# Side-chain chemistry at a helical site on Cse1/CasA

A surface that mixes greasy side chains with charges of both signs poses a double problem: a binder must bury the former without stranding or repelling the latter. The site examined here, formed mainly by helices of the type I-E CRISPR-associated protein Cse1/CasA from Agaricomycetidae, was such a surface. All structures and outcomes below were computed, and none was measured in an experiment.

Target sequence: MATSSIDDGPNTSAAQAGTKRSASGELFQYPPKKKTTVTDPMVHAGRYWGRAVNAVISARTIVAHGIRRAMKMQAEEISLEEFPKNEQREQQIFDALLETVPGLLDRLIDASDEEQRHISDMLQKGANNARADDTKGLKTGIVDWITPRGQALTPTLFRNNKSDRGFNHPRTGELLCPAAWDWSDEAVKRGLRSGERAIPGEQWPAFIYEDNQYDSTNPWQGLFRGALLVTAYKFIFTSPSSADGEVKACRSGNARIHGMTEITLPSLAYVATLVRFSLSSQTTFTRSNCVTESERFYNTIMDLLLDVRELSEINELKAWWNAEVFPGASPSQGSIAEDSPLAVIRKRRDELERLAKLAVTTSTPESEEADSEH

Starting 72-residue minibinder: DDEDLEDWVYRSGDYDEIKARFAYAFAEAYEEGDRERLRRLARILLRFAEKMNADERMQSIFLQFLRLLRAA

In the starting model, binder helices 3 and 4 lay against the target's Ile67, Met71, Leu108 and Ile109, with Arg68, Lys72, Asp110 and Asp113 nearby. All mutations were in the binder, and each variant was made from and compared with the working design, the best obtained up to that point.

## 1. Arg40→Glu

Arg40→Glu was predicted to be tolerated, and the working design stayed as it was. Neither side chain made a lasting contact with the target from this position on helix 3, which probably explains why the charge reversal mattered so little.

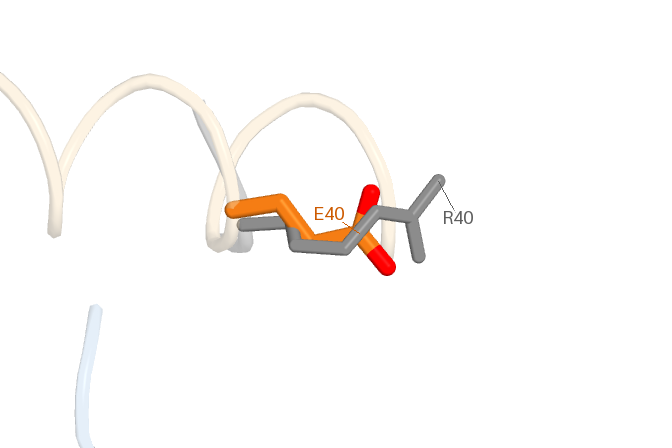
Arg40→Glu, with the old side chain in gray and the new in orange; target residues, blue in these close-ups, are too distant to appear here. Each close-up shows one of several predicted models, with close polar atoms joined by dashes; the text counts only contacts that most of the models share.

## 2. Arg39→Ala and Arg70→Tyr

Together, Arg39→Ala and Arg70→Tyr left the ranking essentially unchanged and were not kept. On helix 3, Arg39 had formed a salt bridge with the target's Glu77 and a hydrogen bond to the Gln74 backbone, whereas alanine only grazed Ala75. On helix 4, Arg70 had brushed target Leu105 and Ile109, and tyrosine rested against Ala356 instead. Either both arginines contributed little in this design, or the effects cancelled.

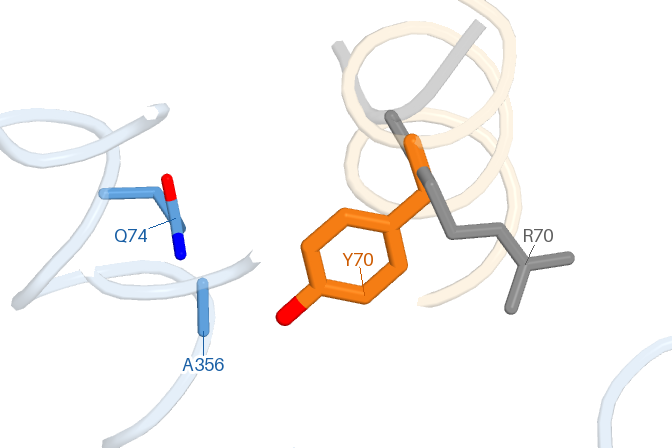
Arg70→Tyr beside target Gln74 and Ala356, with the old binder overlaid on the new pose.

## 3. Ser60→Asp

The predicted effect of Ser60→Asp was strongly negative, and it was discarded. Ser60, on helix 4, had hydrogen-bonded to the target's Asp113. The variant could not be placed reliably, but a likely cause was the replacement of a hydroxyl donor with a carboxylate facing another carboxylate.

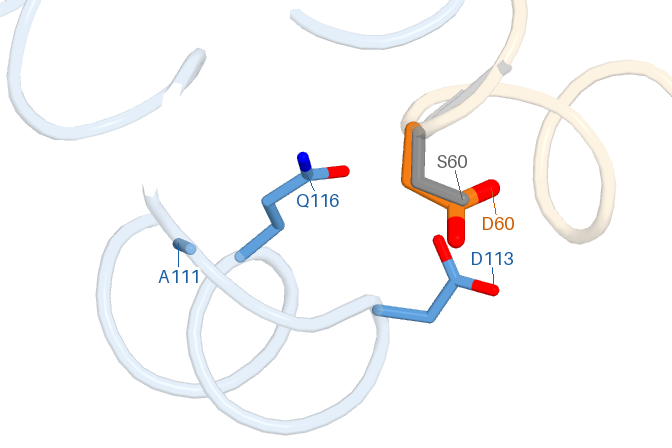
Ser60→Asp overlaid on the earlier pose, near target Ala111, Asp113 and Gln116.

## 4. Arg57→Glu

Arg57→Glu gave a predicted gain and became the working design. On helix 4, arginine had only skimmed the target's Asp113, and glutamate found no stable partner. Elsewhere, binder Asp16 approached the like charge of Asp113, while Ser60 lost its backbone hydrogen bond to that residue. These contacts did not explain the improvement.

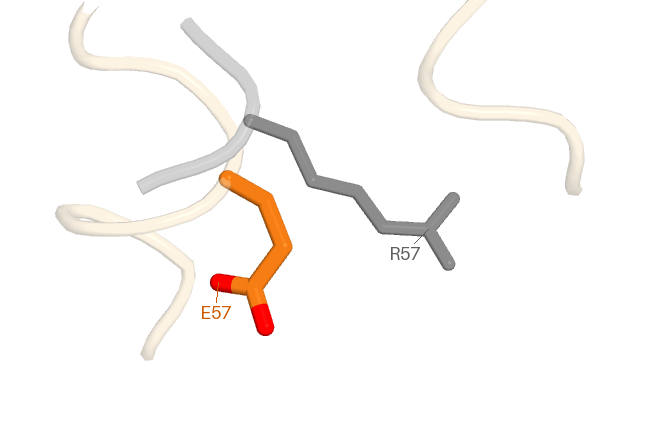
Arg57→Glu, with no target residue near enough to be drawn.

## 5. Leu66→Val

With Leu66→Val, the modelled interface deteriorated, so leucine was retained. From helix 4 it had reached the target's Ala70 and Met71, whereas valine kept only Met71. Shorter reach may have contributed, as may β-branching, which is less favorable within a helix.

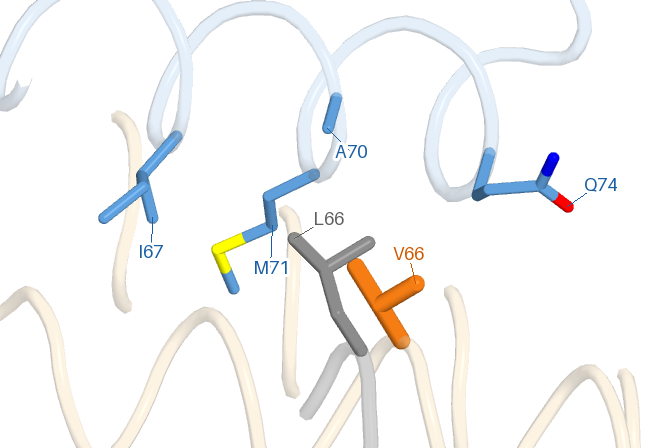
Leu66→Val among target Ile67, Ala70, Met71 and Gln74.

## 6. Leu45→Val

Leu45→Val ranked far worse and was dropped. Leucine had pressed against the target's Met71 from helix 3, but valine scarcely reached it. Poorer burial of the methionine was a plausible cause, although so large a loss might also have reflected a disturbance of the binder's own helices.

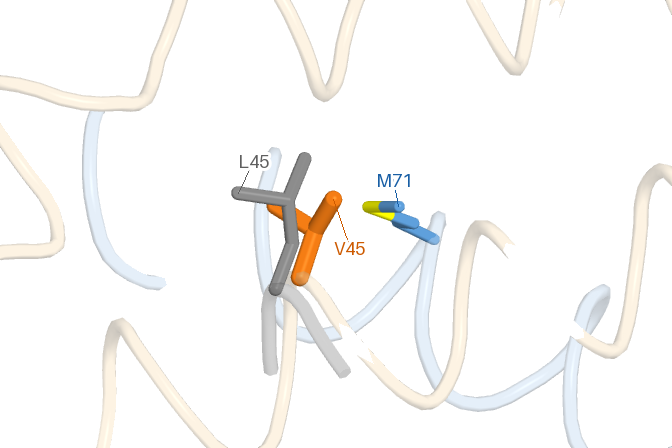
Leu45→Val next to target Met71.

## 7. Ser60→Lys

Ser60→Lys was predicted to be damaging and was not adopted. Although opposite in charge to the target's Asp113, lysine gave up serine's hydrogen bond to it and bonded to the backbone of Ala111 instead. Taken with the aspartate variant, this suggested that the position needed a short donor in the right place, for which positive charge was no substitute.

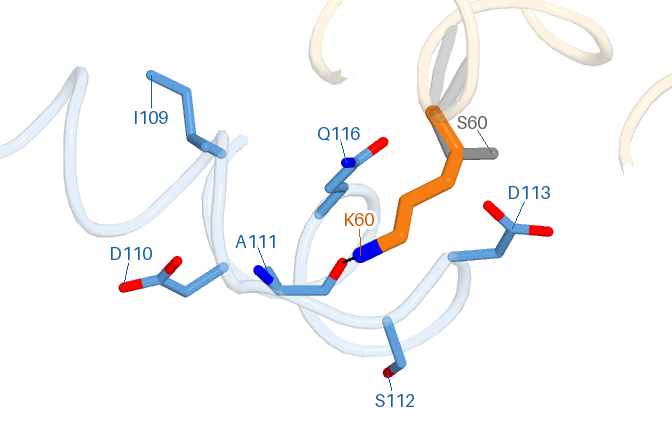
Ser60→Lys near target Ala111 and Asp113, with the old binder overlaid on the new pose.

## 8. Gln59→Phe

A predicted loss followed Gln59→Phe, and glutamine stayed. This helix 4 residue had lain against the target's Ile67 while hydrogen-bonding to Gln116. Phenylalanine touched both, as well as Ala64, but could not make the hydrogen bond. The extra nonpolar surface apparently failed to compensate for the missing amide.

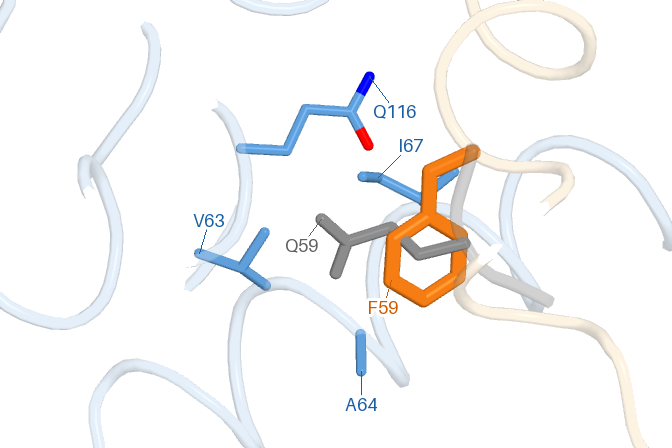
Gln59→Phe among target Val63, Ala64, Ile67 and Gln116.

## 9. Asp55→Ser

Asp55→Ser ranked worse and was set aside. Aspartate, on helix 4, had contacted the target's His65 and formed a salt bridge with Arg68; serine still touched Arg68 but offered it no charge. Binder Arg70 also lost a salt bridge to target Asp106, and binder Glu36 neared the like charge of Glu77, while binder Glu50 gained a bridge to Lys72. The decline therefore could not be assigned to the Arg68 pairing alone.

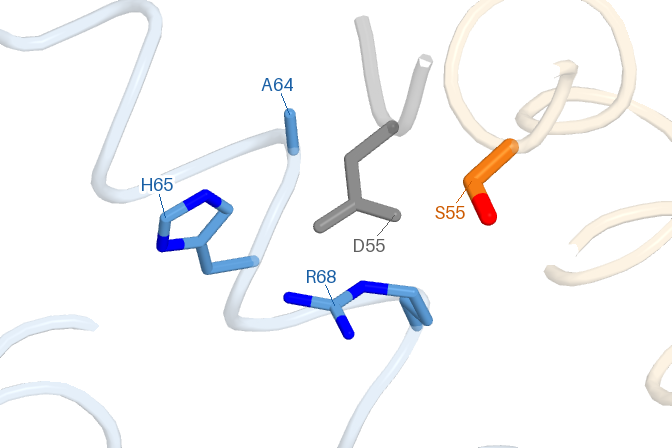
Asp55→Ser beside target Ala64, His65 and Arg68.

## 10. Lys19→Met and Ser60→Gly

Lys19→Met with Ser60→Gly produced a large predicted loss and was rejected. Both original residues had engaged the target's Asp113, Lys19 through a salt bridge from helix 2 and Ser60 through a hydrogen bond. Neither replacement side chain could do so, and no dependable binding geometry emerged. Leaving the carboxylate unpartnered was a reasonable explanation, though glycine can also loosen a helix, and the mutations were not tested separately.

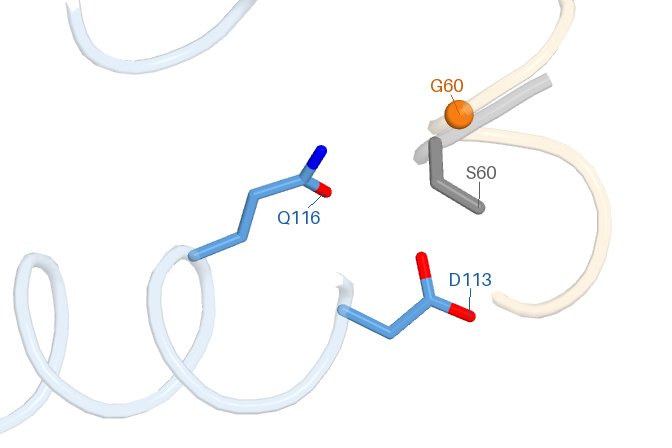
Ser60→Gly near target Asp113 and Gln116.

## 11. Glu56→Arg and Leu66→Ile

The predicted effect of combining Glu56→Arg with Leu66→Ile was negative, and neither was kept. On helix 4, Glu56 had formed a salt bridge with the target's Arg60, whereas arginine hydrogen-bonded to Thr61. Isoleucine preserved leucine's contacts with target Ala70 and Met71. Elsewhere, binder Gln59 lost its hydrogen bond to Gln116 and binder Arg70 its bridge to Asp106. The charge reversal may have been responsible, but isoleucine shares valine's β-branching and could not be excluded.

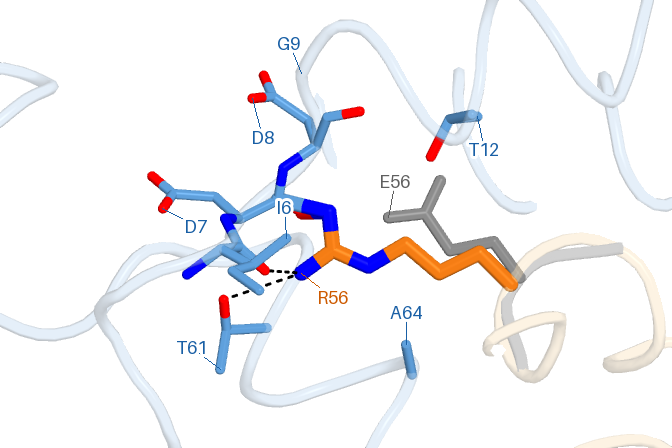
Glu56→Arg near target Asp7, Asp8, Thr61 and Ala64, with the old binder overlaid on the new pose.

## 12. Arg67→Glu and Arg70→Ala

Arg67→Glu together with Arg70→Ala was predicted to be severely damaging, so both helix 4 arginines remained. Arg67 had leaned on the target's Ile109, and Arg70 had paired with Asp106. The variant's placement was too uncertain to interpret, but exchanging these positive charges for an acid and a methyl group probably suited the region around target Asp106 and Asp110 poorly.

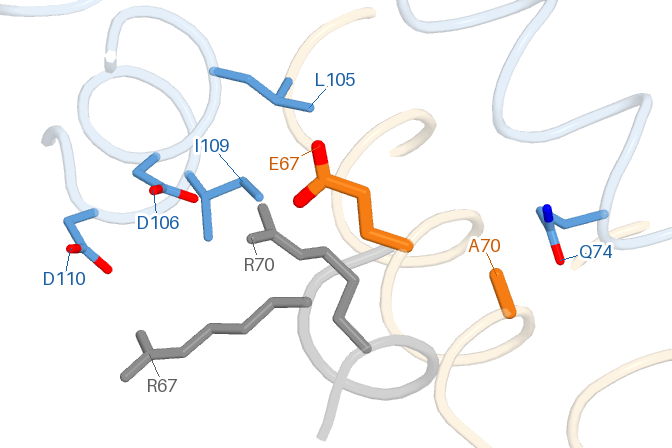
Arg67→Glu and Arg70→Ala overlaid on the earlier pose, near target Asp106, Ile109 and Asp110.

## 13. Asp55→Gly and Leu63→Val

Asp55→Gly with Leu63→Val was neutral in the predictions, leaving the working design in place. Glycine lost the salt bridge to the target's Arg68 and hardly touched it. Valine, on helix 4, kept leucine's contacts with target Ile67 and Ile109 but not Leu108. The contacts did not explain why this pair was tolerated when Asp55→Ser was not, but the result suggested that the Arg68 bridge was not indispensable.

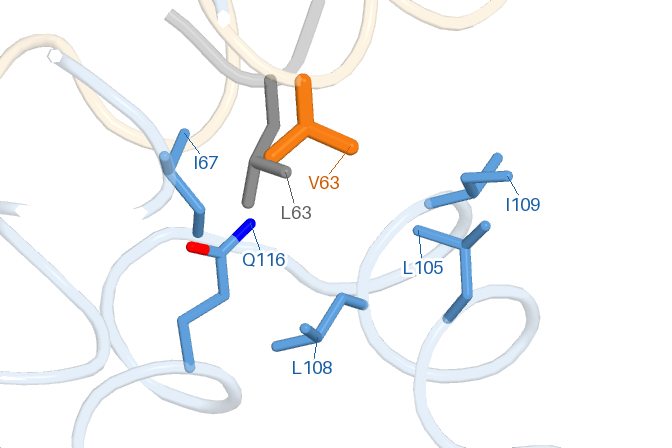
Leu63→Val among target Ile67, Leu105, Leu108, Ile109 and Gln116.

## 14. Arg39→Tyr and Ala42→Leu

With Arg39→Tyr and Ala42→Leu, both on helix 3, the modelled interface improved, and this variant became the working design. Tyrosine gave up arginine's salt bridge to the target's Glu77, stayed against Ala75 and hydrogen-bonded to Gln74. Leucine settled onto target Met71, which alanine had only brushed. Binder Glu50 also gained a salt bridge to Lys72, while binder Glu56 lost its bridge to Arg60. Fuller coverage of Met71 and the new hydrogen bond may both have helped; neither mutation was tried alone.

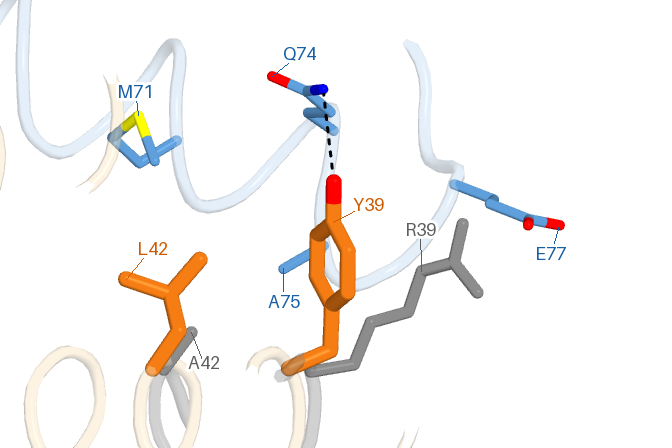
Arg39→Tyr and Ala42→Leu beside target Met71, Gln74, Ala75 and Glu77.

## 15. Arg67→Phe and Arg70→Glu

The combination of Arg67→Phe and Arg70→Glu ranked far worse and was discarded. Both arginines had lain against the target's Ile109, with Arg67 hydrogen-bonding to its backbone and Arg70 forming salt bridges to Asp106 and Asp110. No trustworthy complex was obtained for the variant. Phenylalanine could not donate the side-chain hydrogen bond, and glutamate would be expected to repel the aspartates, although their separate effects were unresolved.

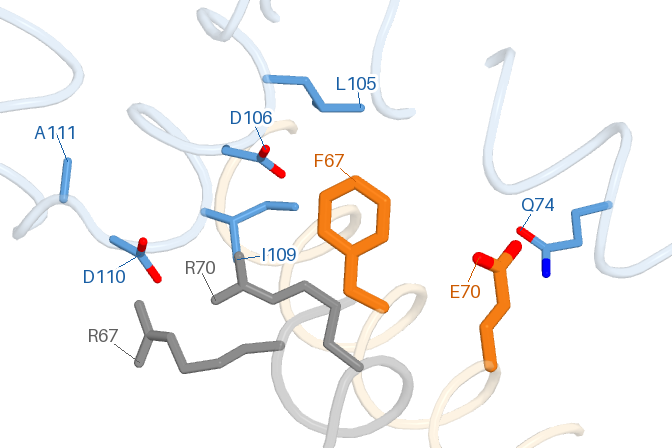
Arg67→Phe and Arg70→Glu overlaid on the earlier pose, near target Asp106, Ile109, Asp110 and Ala111.

## The resulting design and the target's preferences

The best design was variant 14, carrying Arg39→Tyr, Ala42→Leu and Arg57→Glu. It ranked far better than the starting binder, and its interface was predicted with confidence.

Final sequence: DDEDLEDWVYRSGDYDEIKARFAYAFAEAYEEGDRERLYRLLRILLRFAEKMNADEEMQSIFLQFLRLLRAA

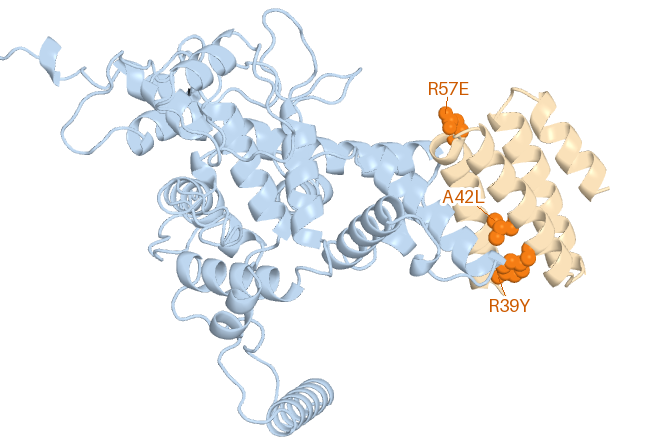
The final complex, with the target in pale blue, the binder in pale orange and the side chains that differ from the start as orange spheres.

The predictions favored a nonpolar center, with binder Leu42, Leu46, Phe62, Phe65 and Leu66 surrounding the target's Met71, and binder Leu63 covering Ile67, Leu108 and Ile109. Leucine was preferred to valine at binder positions 45 and 66, although Leu45 was not among the final model's steady contacts. Valine at 63 was tolerated in the one combination tried.

Around that center, the models favored well-placed polar groups: binder Ser60 and Lys19 for the target's Asp113, Gln59 for Gln116, and Tyr39, introduced alongside Leu42, for Gln74. Binder Arg67 and Arg70 suited the acidic region around Ile109, and replacing them together was heavily penalized both times. Binder Asp55 and Glu50 complemented the target's Arg68 and Lys72, with mixed evidence on the need for Asp55, while Glu57 was favored for reasons the contacts did not reveal.

The predictions argued against an acidic or long basic residue at binder position 60, an aromatic ring in place of Gln59, shortening Leu45 or Leu66, and stripping the target's Asp106, Asp110 and Asp113 of their polar partners.